User: The target is the Inovirus Gp2 replication protein from Desulfovibrio: MEKYMNRKVITSNEFRGYKINNGENNNLFCHKKTLDHIADTTEYMTSNHSRTLMVRLDIQPDQDSEHTLSSKDMTRVIENVKRQTDSRFKNGKNDPDTHVVWVSERTTPDDKPHYHLAIFVNGNAIQNGYSLKEAFNNEVKKKLKTDKDGLVNFSSSNGKVGKLIERNSPDFEHQVNDAVHAASYLAKTRSKEYNPKGSRVSSCTRIRRK

The starting design is a 74-residue minibinder: MSEEEKKEELKKFLKGMVNNNYIDEKLKDAFIKLVDKGKFKIVEELIDKILDNESYLDEKEMQEYIDIIEKHLQ

In silico complex, binder last:
Amino acid sequence: MEKYMNRKVITSNEFRGYKINNGENNNLFCHKKTLDHIADTTEYMTSNHSRTLMVRLDIQPDQDSEHTLSSKDMTRVIENVKRQTDSRFKNGKNDPDTHVVWVSERTTPDDKPHYHLAIFVNGNAIQNGYSLKEAFNNEVKKKLKTDKDGLVNFSSSNGKVGKLIERNSPDFEHQVNDAVHAASYLAKTRSKEYNPKGSRVSSCTRIRRK
Amino acid sequence: MSEEEKKEELKKFLKGMVNNNYIDEKLKDAFIKLVDKGKFKIVEELIDKILDNESYLDEKEMQEYIDIIEKHLQ
């Protein structure tokens, strides 16, 4: 008899040769689409740049505001941050080439959405996540019409500066696995089930496929 | 895999669906009856439908799936 294989859900702690974070007890399901976005973006960035920096950001709603950061608003925020970052940090031939994988989550059906992002940049143009955090913070504040601090934070999995991947390092395989593992928690299916039916719960910036 | 290994695999998957908020315990118990009868194709088809939706099932939707399962148990 053949093993059951769902086309949209991954239940193992490995995917496409990468170790993934499916929770402390390895019991969280992951969306294949989101894992593919992470793997595809990682492979694109490491193929095109000698250094890739992956930054994990979390974005909380302003619970005191009447404004909500919708998935459409999030798309605009990401587009604006990508445009600003790619322009500001272009350094000779070094293009930041900013790419973002993101997901929308809610703790309960009535909660405002919050977001988890995995941001990939050329590590020769940007060496740590602070400028990305600042740029996202400014754009989120504009959308929410708030001065509230603390809405945009590094994830606990981000480390101090982000996850660096050096294509020509003897540590390359370990660096890729560490970055993909840190990003892969975005793919957990839990907390996405409370988004409105048919809404976009996961997306990424476009990459060229080879 | 053996039929017994297939039953255990599907039961483990169904327990994971409860843990990941796709189904409740009542619907899981209904699925397990189909698994125990060896009706694996319909179990897998219904699981696929639920997972394709990506949203939690409300009480009415849970009961609709239970009703479908009960028809296949007859």

How does it sit?

Model: It lies against target loops. Binder helices 1 and 3 flank the target's Y4, and helix 1 also covers the target's F29. The binder's N-terminus pairs with the target's, while its loops reach the target's T189 to K197 stretch. All structures and binding effects here are model predictions, so experiments could show something different.

User: What does the first step, E3D with N21G, do?

Model: It gives a predicted loss, so the start remains the current lead. In helix 1, the shorter D3 only grazes the target's M1, which E3 rests against. Glycine removes loop residue N21's hydrogen bond to the target's E193, and the binder's Y56 loses its backbone bond to that residue. Either swap could be responsible.

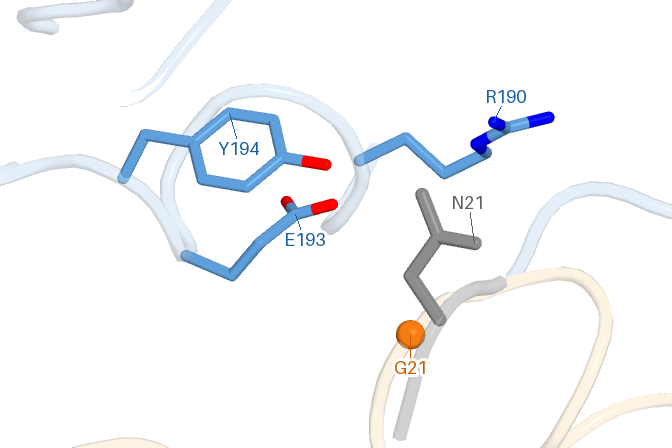
N21G beside target R190, E193 and Y194, with the old side chain gray, the new residue orange and target residues blue. Throughout, dashed lines are the polar contacts of just the one model drawn; the text counts only contacts that most of the models share.

User: And M17I with Y56I?

Model: The predicted loss is large. In the current lead, M17 in helix 1 touches the target's F29, and loop residue Y56 lies against target P109, E193 and Y194. The variant has no reliable placement. Isoleucine may lack methionine's reach or tyrosine's broad face, but this step cannot separate the two.

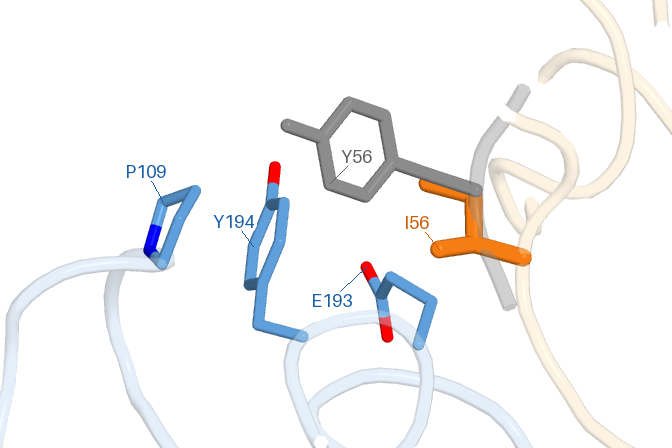
Y56I with target P109, E193 and Y194.

User: What about K6E with N21G?

Model: This pair brings a large predicted loss. K6, in helix 1, normally touches the target's M1 and hydrogen-bonds to its E2 backbone. Glutamate cannot donate that bond, and glycine cannot reach target E193. Losing both links may be the trouble, though the pose is too uncertain to tell.

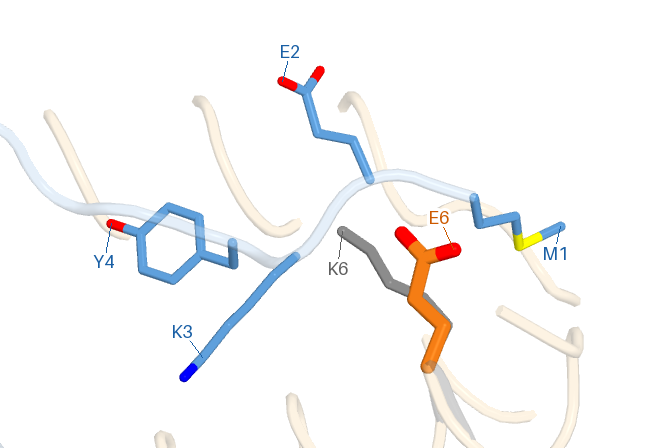
K6E laid onto the earlier design's pose, with target M1, E2, K3 and Y4.

User: How does L51I fare?

Model: It earns a predicted gain and becomes the current lead. Both side chains sit in helix 3 against the target's N6 and V9, so the contacts don't explain the difference. Isoleucine branches closer to the backbone and may fit that surface more snugly.

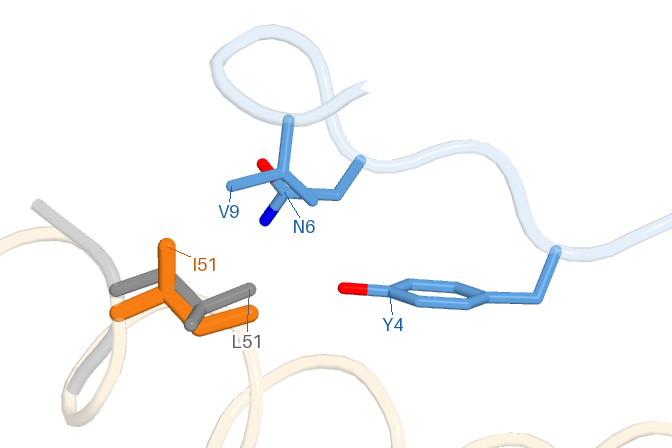
L51I with target Y4, N6 and V9.

User: With I51 in place, what do F13Y and M17K do?

Model: They cause a large predicted loss, with no dependable pose. In the current lead, F13 in helix 1 nestles among target Y4, V9, T11 and F29, with the binder's M17 also on that last ring. Adding a hydroxyl and a charge probably suits this largely nonpolar patch poorly.

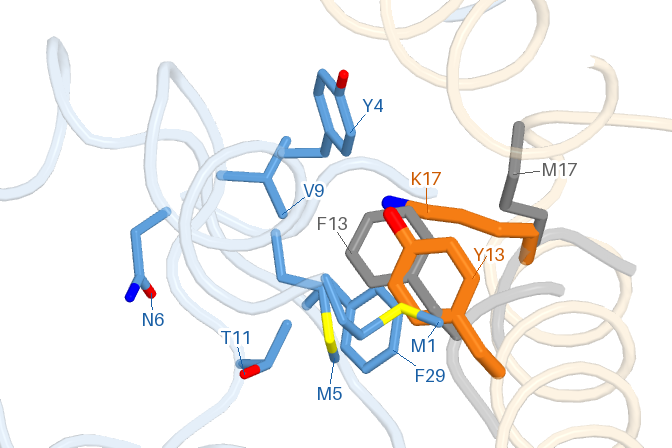
F13Y and M17K with target M1, Y4, M5, N6, V9, T11 and F29.

User: And K6E paired with N19D?

Model: Predicted binding is essentially unchanged, and neither swap is kept. E6 still touches the target's M1 but drops the bond to its E2 backbone. In helix 1, D19 hydrogen-bonds to target N27, replacing N19's bonds to that residue's backbone and to target R190. A new salt bridge from binder E9 to target K3 may compensate. K6E is thus tolerated in this pairing.

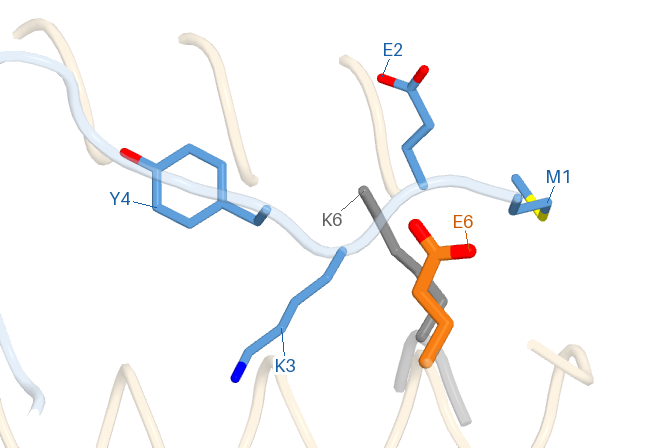
K6E with target M1, E2, K3 and Y4.

User: What happens with M1F and F13V?

Model: A large predicted loss follows. At the binder's tip, F1 still touches target M1 and K3 but loses the backbone pairing. V13 reaches only the target's Y4, giving up its V9, T11 and F29, and binder D52 loses its salt bridge to target K8. Valine plausibly underfills the patch, though M1F may contribute.

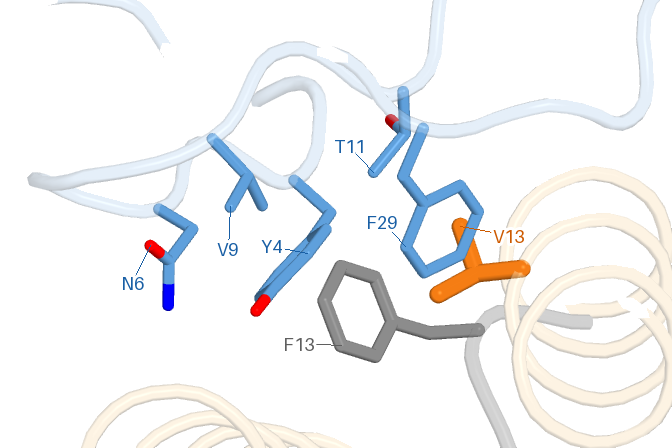
F13V with target Y4, N6, V9, T11 and F29.

User: How about G16L alone?

Model: That swap is a large predicted loss. G16, in helix 1, just brushes the target's F29, whereas leucine presses against its N27 and F29. Meanwhile, binder M1, E3 and K6 each lose an interaction with the target's M1. The added bulk may wedge the helix away, so more local contact need not help.

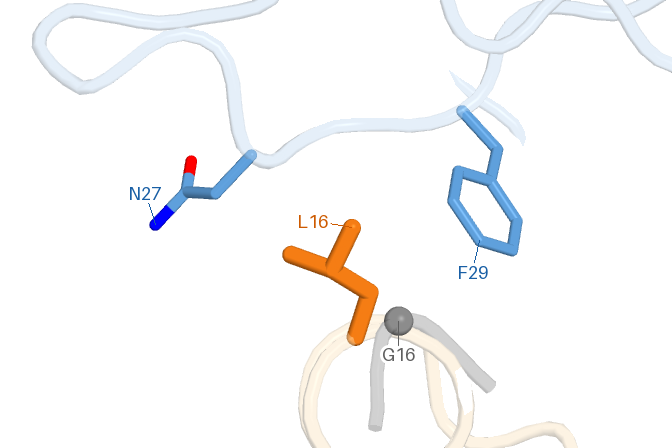
G16L with target N27 and F29.

User: What does D48M do?

Model: It produces a large predicted loss. From helix 3, D48 hydrogen-bonds to the target's Y4 and N6. Methionine gives up those bonds and touches target M5 instead, while the binder's M1 leaves target M1 and K3. The aspartate probably holds the target's N-terminal stretch in position.

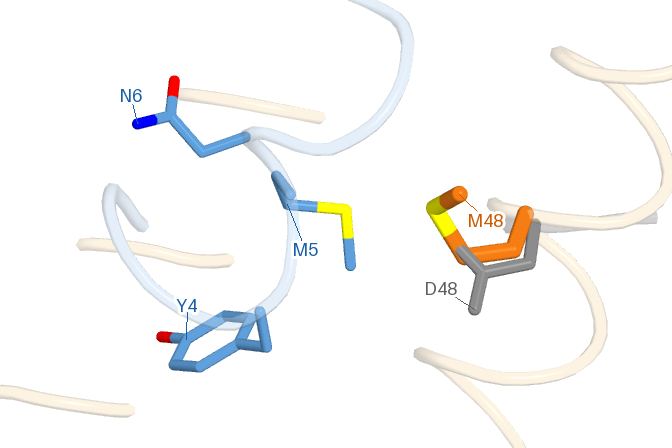
D48M with target Y4, M5 and N6.

User: And N19A with N20S?

Model: The result is a predicted loss. A19 touches the target's N27 without N19's hydrogen bonds. At the end of helix 1, N20 bonds to the backbones of target N27 and F29 and touches its L28, F29 and R190, whereas the shorter serine retains only the F29 interactions. Contacts between the N-termini also thin out. Serine's limited reach is a plausible cause, but it isn't isolated.

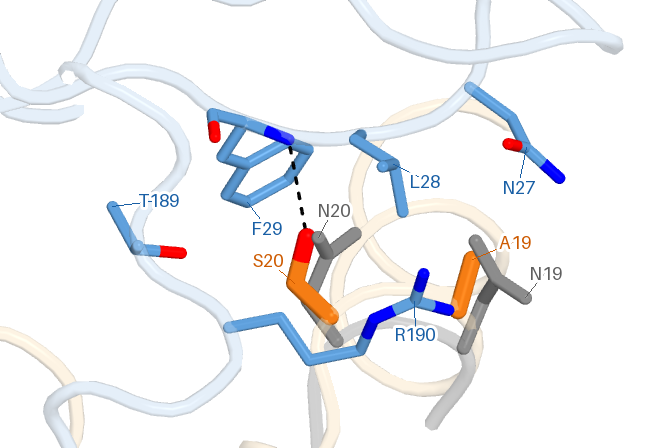
N20S and N19A with target N27, L28, F29, T189 and R190.

User: What about N19I with S55T?

Model: This step yields a predicted gain, and both swaps join L51I in the current lead. I19 trades a hydrogen bond to the target's N27 backbone for packing against that residue, keeping its own backbone bond to target R190. Loop residue T55 stays against target K197 but lacks serine's bond to the target's E193 backbone. Binder N21 also picks up contact with target R190 and a hydrogen bond to target Y194. Better seating of this region may explain the gain, with credit going to the pair.

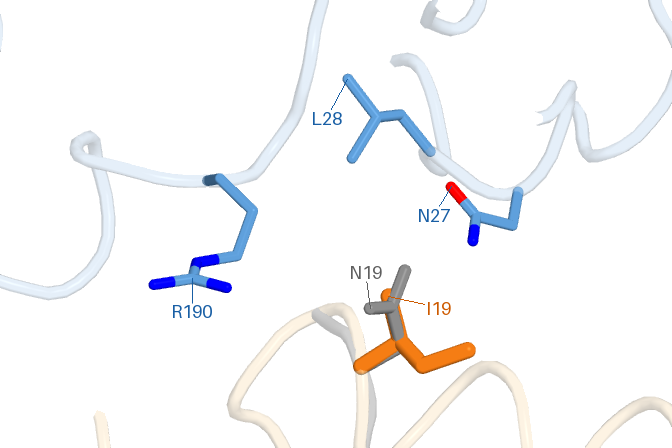
N19I with target N27, L28 and R190.

User: How does F13E compare with that design?

Model: It shows a large predicted loss and cannot be placed with confidence. The ring lying against target Y4, T11 and F29 becomes a carboxylate, which is costly to bury. This single swap supports the inference that the position needs a large nonpolar side chain.

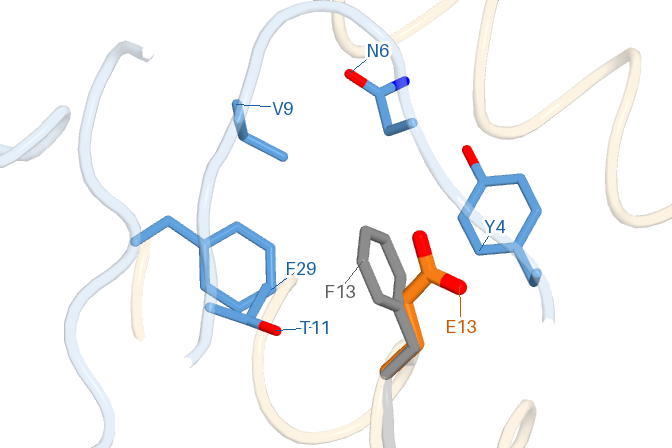
F13E laid onto the earlier design's pose, with target Y4, N6, V9, T11 and F29.

User: And L10F?

Model: That comes out as a predicted loss. L10, in helix 1, rests on the target's Y4, while phenylalanine meets its M5 instead. Binder M1 and E3 also let go of the target's M1. The larger ring seems to rearrange the target's N-terminal stretch.

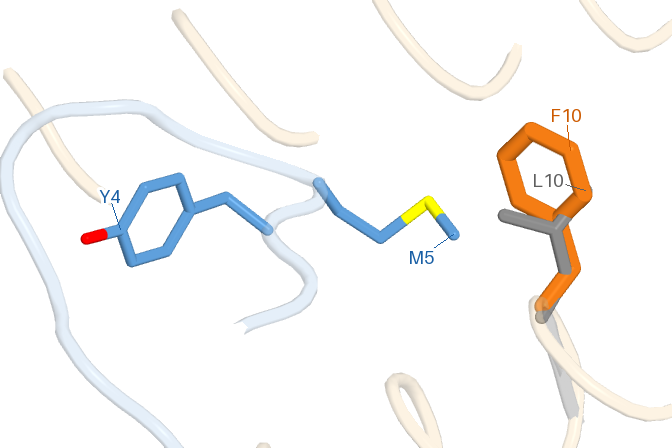
L10F with target Y4 and M5.

User: What comes of N21Q with N53D?

Model: The predicted loss is large, and the binder shifts on the target. Q21 touches target E193 but lacks N21's hydrogen bonds to target E193 and Y194 and its contact with target R190. In helix 3, N53 bonds to target K197, yet D53 finds no lasting partner despite its complementary charge. Geometry may matter more than charge here, though either swap could drive the loss.

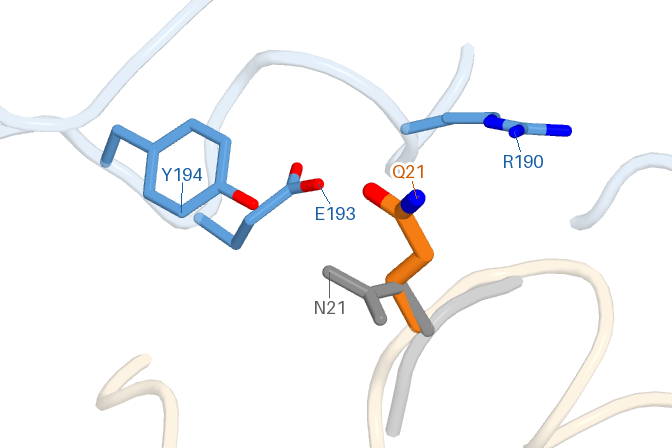
N21Q with target R190, E193 and Y194.

User: What does M1I change?

Model: Predicted binding stays about level, so the current lead stands. The binder's I1 preserves the backbone pairing with target M1 and the packing on target M1 and K3, adding contact with target E2. Methionine itself appears dispensable when that pairing survives.

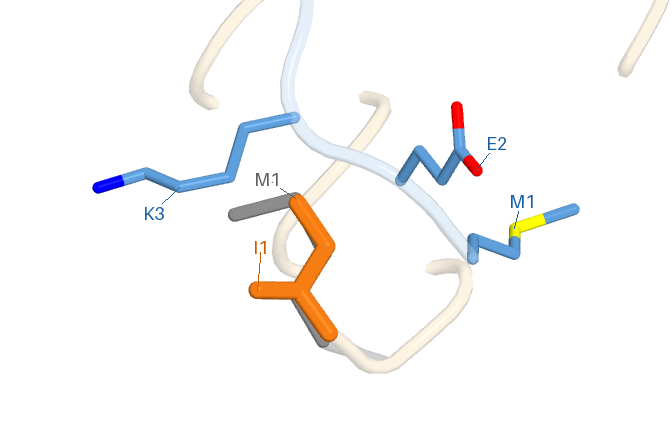
M1I with target M1, E2 and K3.

User: Which design is best overall?

Model: The one carrying N19I, L51I and S55T, which has a confidently modelled interface and a large predicted gain over the start: MSEEEKKEELKKFLKGMVINNYIDEKLKDAFIKLVDKGKFKIVEELIDKIIDNETYLDEKEMQEYIDIIEKHLQ

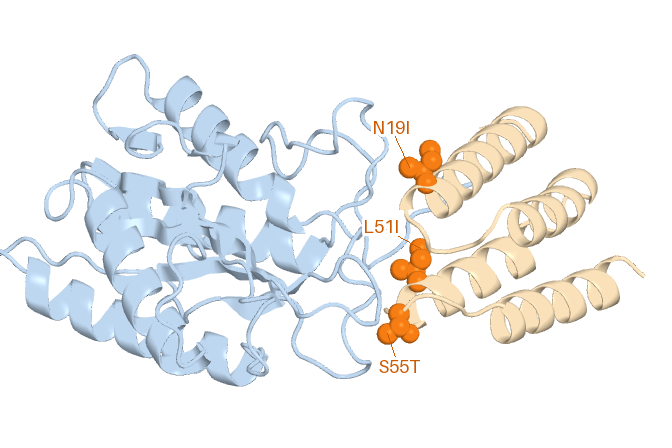
The whole final complex, with the target pale blue, the binder pale orange and the side chains from N19I, L51I and S55T as orange spheres.

User: So what does this target want from a binder?

Model: The predictions favor a closely fitted nonpolar center: binder F13 against target Y4, T11 and F29, leucine at 10 against target Y4, and isoleucine at 51 against target N6 and V9. Position 16 does better as glycine than as leucine.

Around that center, they favor short hydrogen-bonding side chains, most clearly binder D48 for target Y4 and N6. Paired swaps also suggest keeping binder N20 for the target's N27 and F29 backbones, binder N21 and Y56 for target E193 and Y194, and binder M17 for target F29. The binder's I19 and T55 are favored together.

The changes to avoid are charge at 13, extra bulk at 10 or 16, and a nonpolar replacement at 48. Several predicted losses also break the backbone pairing between the N-termini, so a new contact is best judged alongside what it displaces.